Student: What is the target, and where does the binder sit?

Tutor: It is a DUF1273 family protein from Candidatus Faecivivens, possibly a single domain of it. The binder, a nanobody, sits on a patch of helices and loops rich in aromatic residues and arginines.

Student: Here are the sequences, numbered sequentially rather than by an antibody scheme.

Target: MPAPFDQSRKARSACFTGHRPRMLTNCRLDDLRLDLHIAIQEAVDAGYQYFYCGMAMGSDIIAGELVLALREQFPEIKLICVAPFDAQTDGWPEEWRQRYYRLRDAADEKVSLMPVRFSEGYLVRNRYMVDHSSLLIGVYNGTPWGGTAYTVRYARSQGLKIRLITPAAYRK

Starting nanobody: QVQLQESGGGLVQAGGSLRLSCAASGNTVSPDIMGWYRQAPGKEREFVAGIDPLGAFYADSVKGRFTISRDNAKNTVYLQMNSLKPEDTAVYYCAAYLFSDDRPYWGQGTQVTVSS

In silico complex, binder last:
């Protein structure tokens, strides 16, 4: 079971949301990594220690990999991987499956909300991460539609600080 | 996987009202988000209204005139369109989104024509 909610921990916790590969096809991934690195470093400098990652393909996995890289320099920061259920990677390309499991295995904490797939799984997972955090770092193109848009709206409704990264392909 | 069928389009005079319906079928999982886009001739498809677990959200151009609602038991979303203007003339497309699939599903569209 996940650890009990801790309000002092919440104040030093950030979570990620962001677009999956389909929405990133026109983006330079090196630019995205740089932008995420800057945002994560800002959070570390501001005292954030716990980084919640949903491990979705694309932005989530990239952000988690950056947290692991920064953990080498800042051993006090922790990666918390949250899956909706054990079978999250069913049907994924092999490259993304390998990155997922490497990330999960290196994480400081692992949470799987249910042992089997259930219809509300992704919604519950996203709310769990937001509910345990005070900062949302999101890779988001501004579209009102989709899972990333929903998570940003939920985080705002819960009073989180919001740090958005607009992928270079979508900047005006 | 998810099939969407729109109904309720038609011809109406400016200032009038229409109610669109969209029923989702084709699997046992209800869509997480349902909503409406529209496309006028020669323009790109644009967002109109959506409804997700937090509630309804709207494009600025339709706020106060359009209301979206959802009947989860029927997997049906409704768009009540009031105070219609000629610029609302478009093909209205129902849309659905499942967090698991991370892609939109589209209906075939229903024509709404607002005459002056």
């Amino acid at each position: 079971m996940p650890a009990p909610f801790d309000q002092s921990r919440k104040a030093r916790s950030a979570c990620f949301t962001g677009h999956r590969p389909r929405m990133l096809t026109n983006c330079r991934l090196d630019d995205l990594r740089l932008d995420l690195h800057i945002a994560i470093q800002e959070a570390v400098d501001a005292g954030y220690q716990y980084f919640y990652c949903g491990m979705a393909m694309g932005s989530d996995i990239i952000a988690g990999e950056l947290v692991l890289a920064l953990r080498e320099q800042f051993p006090e920061i922790k990666l918390i991987c949250v899956a909706p259920f054990d079978a999250q990677t069913d049907g994924w390309p092999e490259e993304w499956r390998q990155r997922y499991y490497r990330l999960r295995d290196a994480a400081d904490e692992k949470v799987s909300l249910m042992p089997v797939r259930f219809s509300e799984g992704y919604l519950v997972r996203n709310r769990y991460m937001v509910d345990h955090s005070s900062l949302l770092i999101g890779v988001y193109n501004g579209t009102p539609w989709g899972g990333t848009a929903y998570t940003v709206r939920y985080a705002r409704s819960q009073g989180l600080k919001i740090r958005l990264i607009t992928p270079a392909a979508y900047r005006k | 996987q998810v099939q969407l069928q729109e109904s309720g389009g038609g011809l109406v005079q400016a200032g009038g009202s229409l109610r669109l319906s969209c029923a989702a079928s084709g699997n046992t999982v209800s869509p997480d988000i349902m909503g409406w886009y529209r496309q006028a001739p020669g323009k790109e498809r644009e967002f109109v209204a959506g409804i997700d677990p937090l509630g309804a959200f709207y494009a600025d151009s339709v706020k106060g005139r359009f209301t979206i609602s959802r009947d989860n038991a029927k997997n049906t979303v409704y768009l009540q369109m009031n105070s219609l203007k000629p610029e609302d003339t478009a093909v209205y497309y129902c849309a659905a989104y499942l967090f698991s699939d991370d892609r939109p599903y589209w209906g075939q569209g229903t024509q709404v024509t607002v005459s002056s």

Tutor: All structures and binding outcomes here are predictions from modeled complexes, not measurements. Each trial swaps nanobody residues in the template, meaning the best design so far.

Student: Compared with the starting template, does Y97F improve binding?

Tutor: No, predicted binding declines. In CDR3, F97 still lies against the target's W145, G146 and G147, but lacks the hydroxyl that hydrogen-bonds to the G147 backbone. That probably costs more than new W145 contacts elsewhere repay.

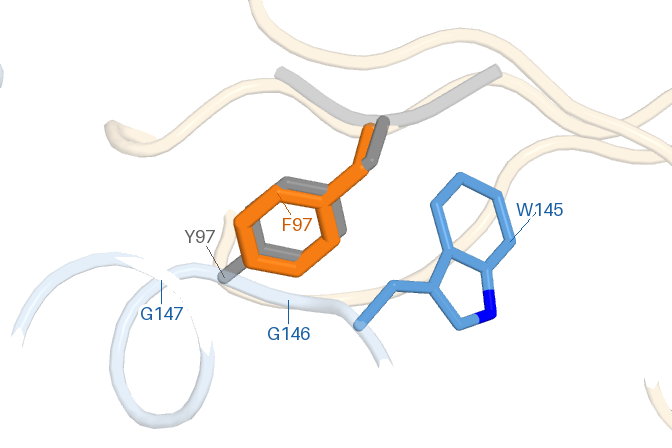
Y97F beside the target's W145, G146 and G147, with the old side chain gray, the new one orange and target residues blue. Throughout, dashed lines are the polar contacts of just the one model drawn; a bond that most other predictions lack is treated as absent in the text.

Student: True or false: F99M favors binding.

Tutor: False; predicted binding is about the same, so the template stays. This CDR3 methionine keeps the target's Y122, L123 and G147 and adds a backbone hydrogen bond to R20. Losing the Y150 contact and Y97's hydrogen bond may offset that.

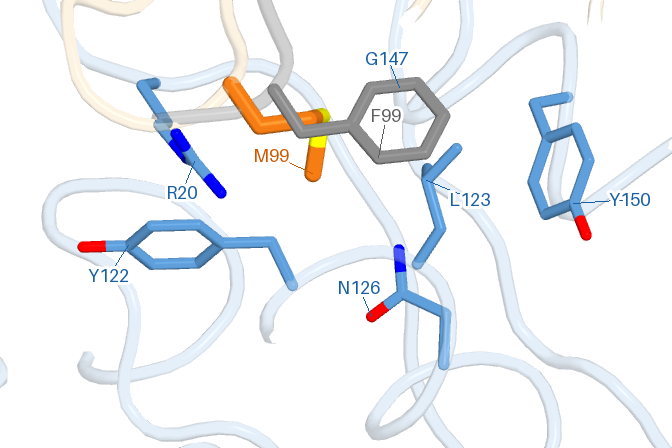
F99M with target residues including R20, Y122, L123 and Y150.

Student: Does A95I enhance affinity?

Tutor: No, predicted affinity is diminished. At the base of CDR3, either residue touches the target's W145. The contacts don't explain the drop, though isoleucine may crowd the ring.

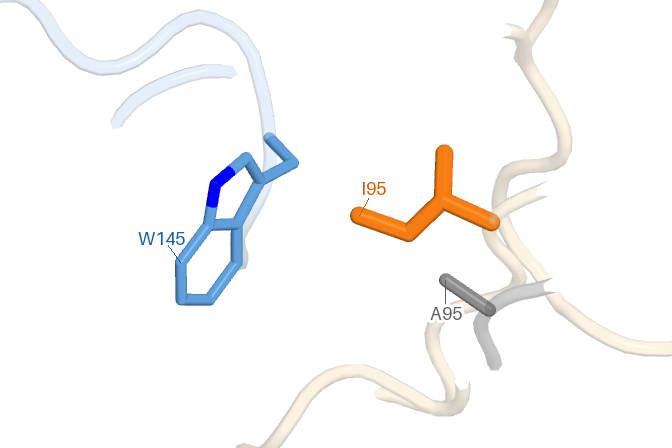
A95I beside the target's W145.

Student: Does D102Q improve binding?

Tutor: No, predicted binding declines sharply. D102 in CDR3 forms a salt bridge with the target's R20 and a backbone hydrogen bond to R22. With neutral glutamine, no reliable binding pose emerges, suggesting that negative charge matters near these arginines.

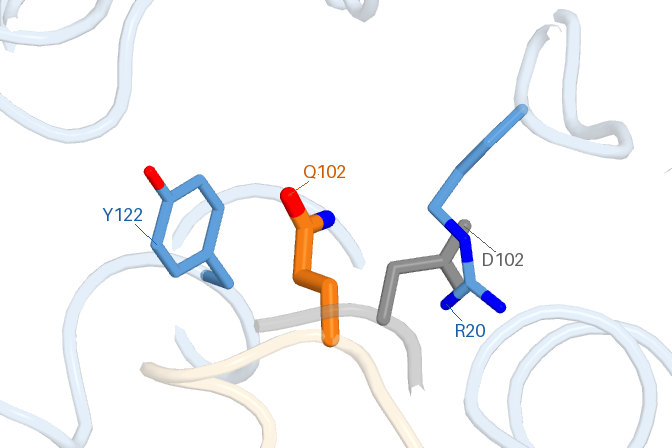
D102Q with the target's R20 and Y122.

Student: True or false: D52E favors binding.

Tutor: False; it is predicted to disfavor binding. This CDR2 position keeps its contact with the target's Y150 and its salt bridge to R153, but neighboring P53 loses Y150. The longer acid may nudge the loop out of place.

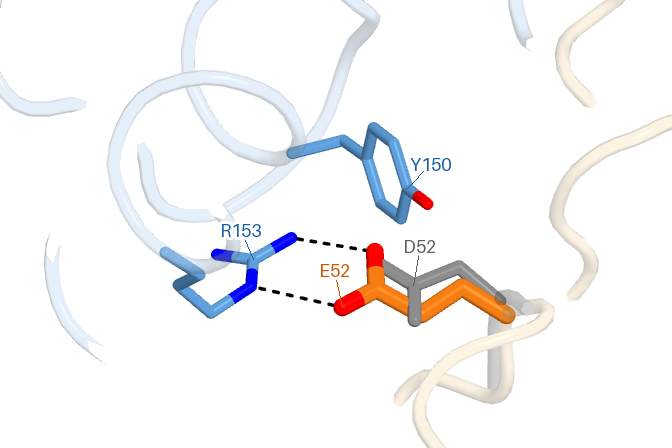
D52E with the target's Y150 and R153.

Student: Does A95V enhance affinity?

Tutor: No, computed affinity is diminished. Valine touches the target's W145 as alanine does. Both larger, branched replacements fare worse, which suggests limited room.

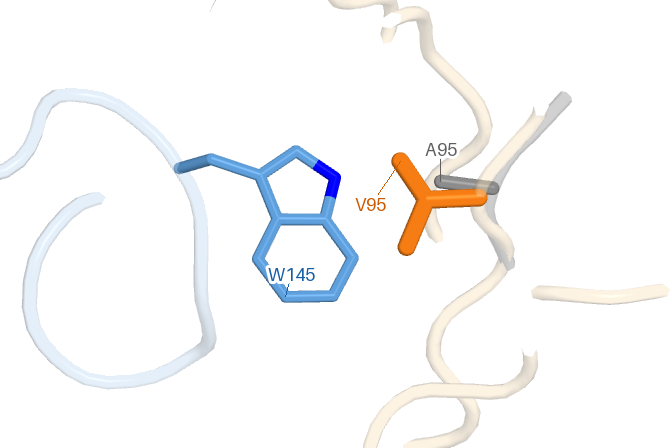
A95V beside the target's W145.

Student: Does L54K improve binding?

Tutor: No, predicted binding falls steeply. L54 in CDR2 nestles against the target's Y150, R153 and Y154, whereas the lysine variant has no dependable pose. A positive charge likely suits neither the greasy contact nor the nearby arginine.

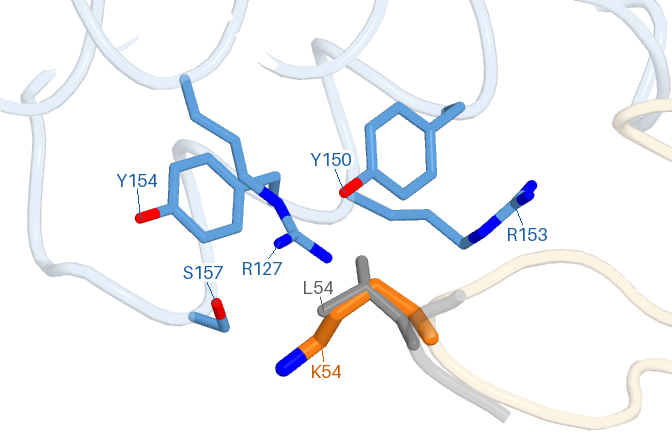
L54K with target residues including Y150, R153 and Y154.

Student: True or false: L98Y+F99M favors binding.

Tutor: True in the prediction, and this becomes the template. Neither leucine nor tyrosine at CDR3 position 98 holds a steady target contact. M99 again trades the target's Y150 for a backbone bond to R20. The nanobody's D32 gains L123, while several contacts lapse, including D102's salt bridge. Since F99M alone is neutral, Y98 or the pairing presumably helps, but the contacts don't show how.

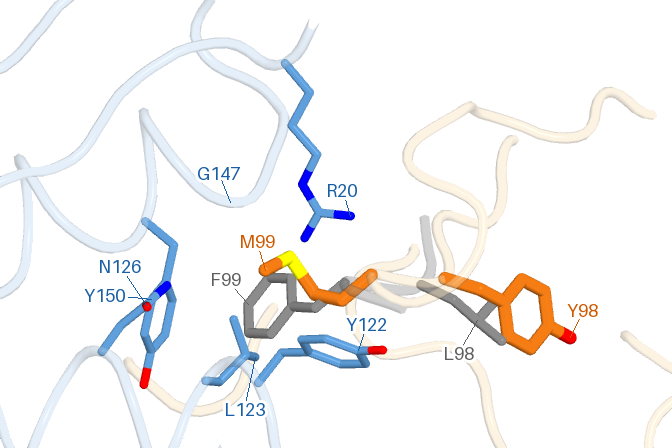
L98Y+F99M with target residues including R20, Y122, L123 and Y150.

Student: Does P53D enhance affinity?

Tutor: Yes, predicted affinity is enhanced, and the swap is kept. In CDR2, proline rests on the target's L123. Aspartate instead forms a salt bridge with R127 and both touches and hydrogen-bonds to Y150, plausibly using polar partners that proline cannot.

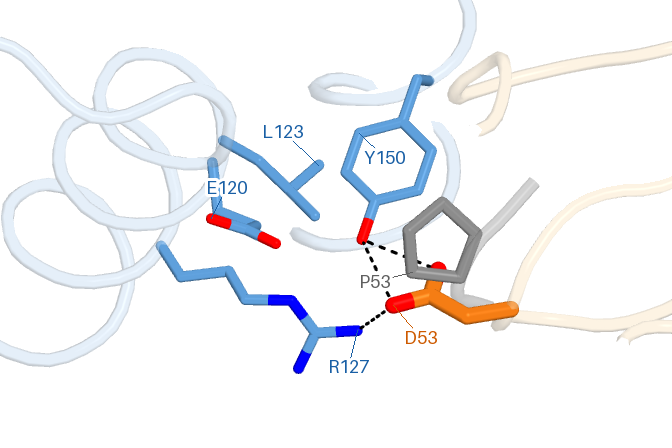
P53D with the target's E120, L123, R127 and Y150.

Student: Does P104D improve binding?

Tutor: Yes, modeled binding improves, so it joins the template. In CDR3, proline only grazes the target's R22 and W145. Aspartate hydrogen-bonds to W145, and the nanobody's D102 gains a salt bridge with R22. Both may help anchor the loop.

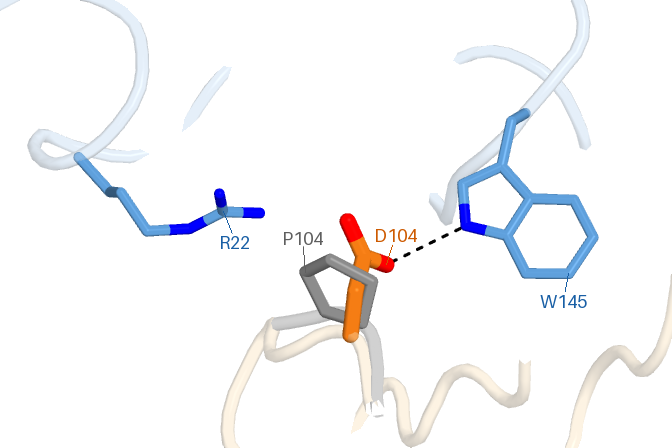
P104D with the target's R22 and W145.

Student: True or false: D32E+D102Y favors binding.

Tutor: False; the pair is predicted to disfavor binding. In CDR1, E32 merely brushes the target's L123, where D32 packs. Y102 leans on R20 and Y122 but gives up the salt bridge and backbone bond to R22, and the nanobody's M99 and S100 lose contacts too. Neither swap can be blamed alone.

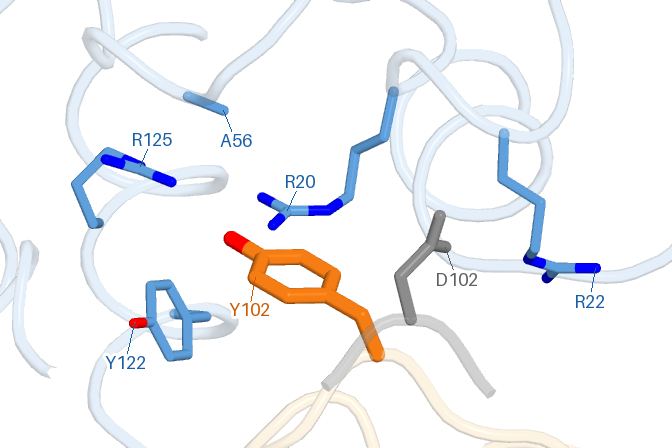
D102Y, from D32E+D102Y, with target residues including R20, R22 and Y122.

Student: Does L54W enhance affinity?

Tutor: No, predicted affinity is greatly diminished. Tryptophan keeps leucine's target partners and adds R127, but the nanobody's D53 loses its packing on Y150, and V29 and D32 lose their contacts. The bulky ring may shift the binder.

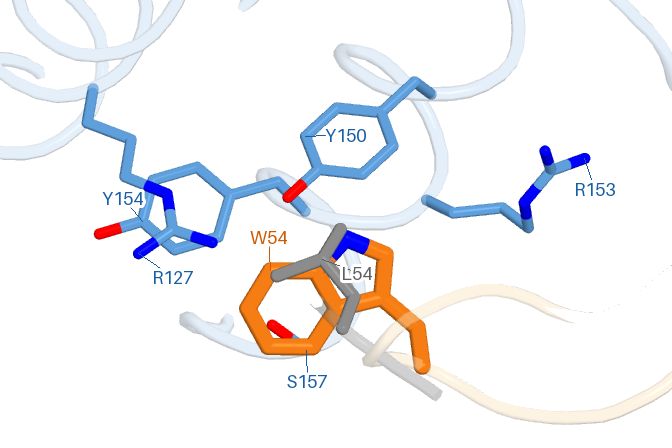
L54W with target residues including R127, Y150, R153 and Y154.

Student: Does L54S improve binding?

Tutor: No, predicted binding declines. Serine reaches only the target's R153, leaving Y150 and Y154. Taken with lysine and tryptophan, this suggests the spot suits a medium-sized hydrophobic side chain.

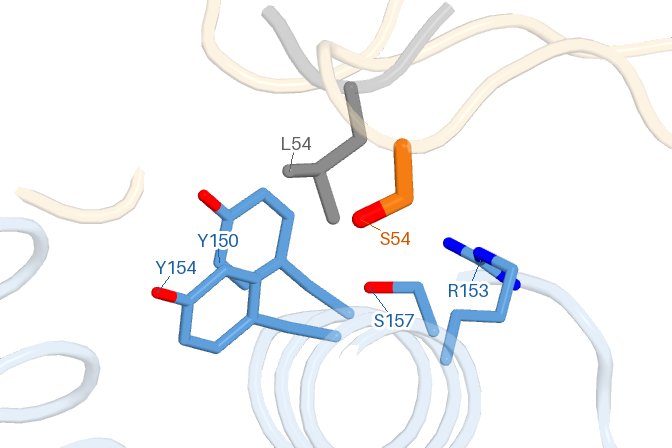
L54S with the target's Y150, R153, Y154 and S157.

Student: True or false: D53P+M99F favors binding.

Tutor: False; computed binding is essentially unaffected, and the template stays. P53 gives up the salt bridge to the target's R127 and the hydrogen bond to Y150, but rests on L123 and Y150. F99 keeps methionine's contacts, which by now include Y150. New hydrogen bonds from the nanobody's S100 and D102 may compensate, so D53's advantage seems to depend on context.

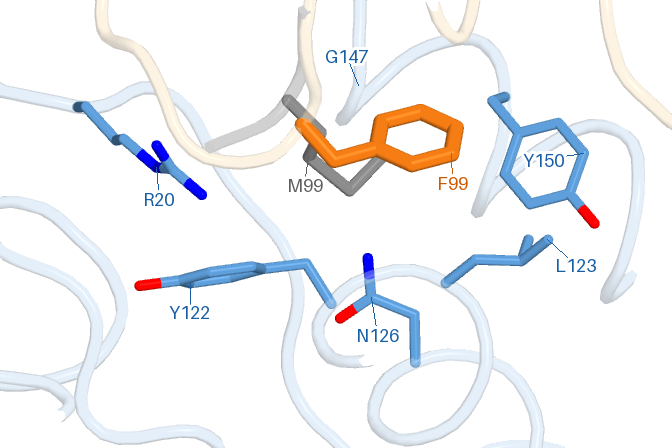
M99F, from D53P+M99F, with target residues including R20, Y122, L123 and Y150.

Student: Does I33Q enhance affinity?

Tutor: No, predicted affinity is comparable, so I33 stays. This CDR1 glutamine retains the target's W145 and G146 and adds a hydrogen bond to the G146 backbone. That bond may just repay the cost of taking a polar group out of water.

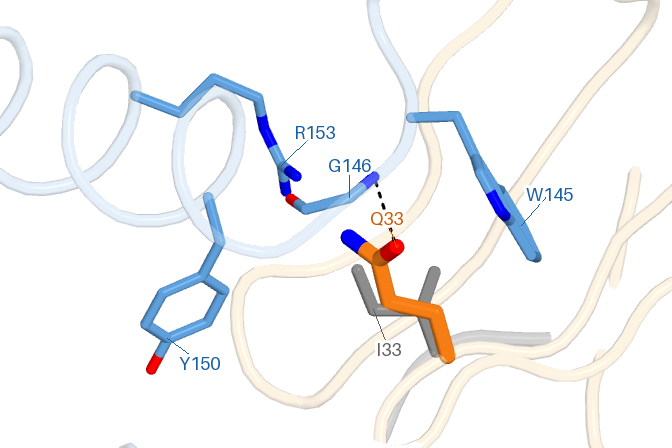
I33Q with the target's W145, G146, Y150 and R153.

Student: Does Y97R improve binding?

Tutor: No, predicted binding declines. Arginine keeps the target's W145 but loses G146 and G147, hydrogen bond included. It also brings positive charge close to R22, probably causing repulsion.

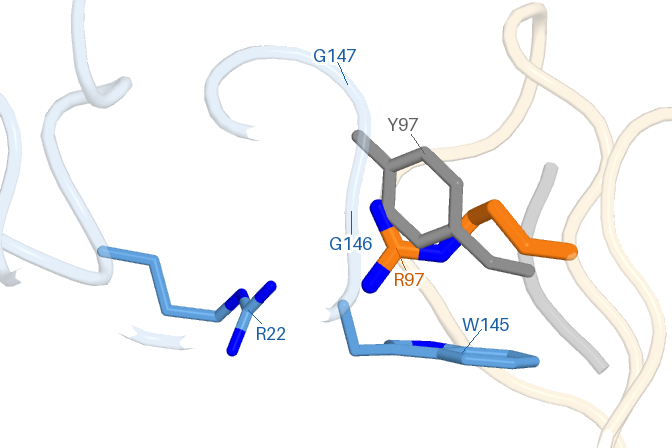
Y97R with the target's R22, W145, G146 and G147.

Student: Which design is best overall?

Tutor: The one carrying P53D+L98Y+F99M+P104D. It is predicted to bind far better than the start, with a confidently modeled interface.

Final nanobody: QVQLQESGGGLVQAGGSLRLSCAASGNTVSPDIMGWYRQAPGKEREFVAGIDDLGAFYADSVKGRFTISRDNAKNTVYLQMNSLKPEDTAVYYCAAYYMSDDRDYWGQGTQVTVSS

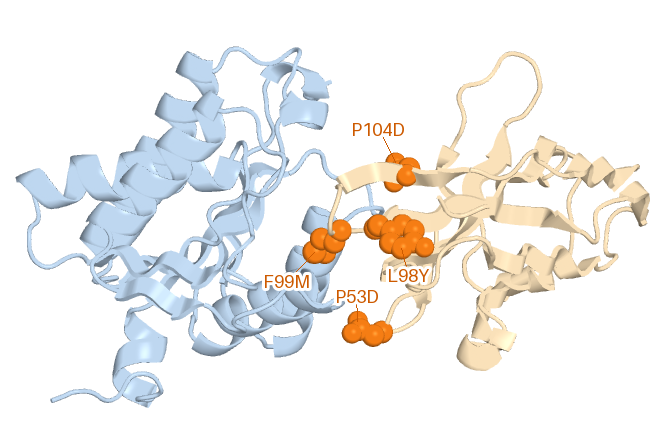
The final complex, with the target pale blue, the nanobody pale orange and side chains that differ from the start as orange spheres.

Student: What does this target want from a binder?

Tutor: The predictions favor a snug fit around the target's W145, supplied by the nanobody's I33, framework Y37 and F47, small A95, and Y97, whose hydroxyl reaches the G147 backbone. They favor leucine at 54 against the target's Y150 and Y154, and methionine or phenylalanine at 99 against Y122 and L123. Tyrosine at 98 appears helpful alongside M99, for unclear reasons.

They also favor well-placed aspartates: D52 facing the target's R153, D102 near R20 and R22, D104 bonding to W145 and, depending on context, D53 facing R127. They disfavor positive charge at 54 or 97, a much larger or smaller residue at 54, branching at 95, a longer acid at 52, and removing the hydroxyl at 97 or the charge at 102.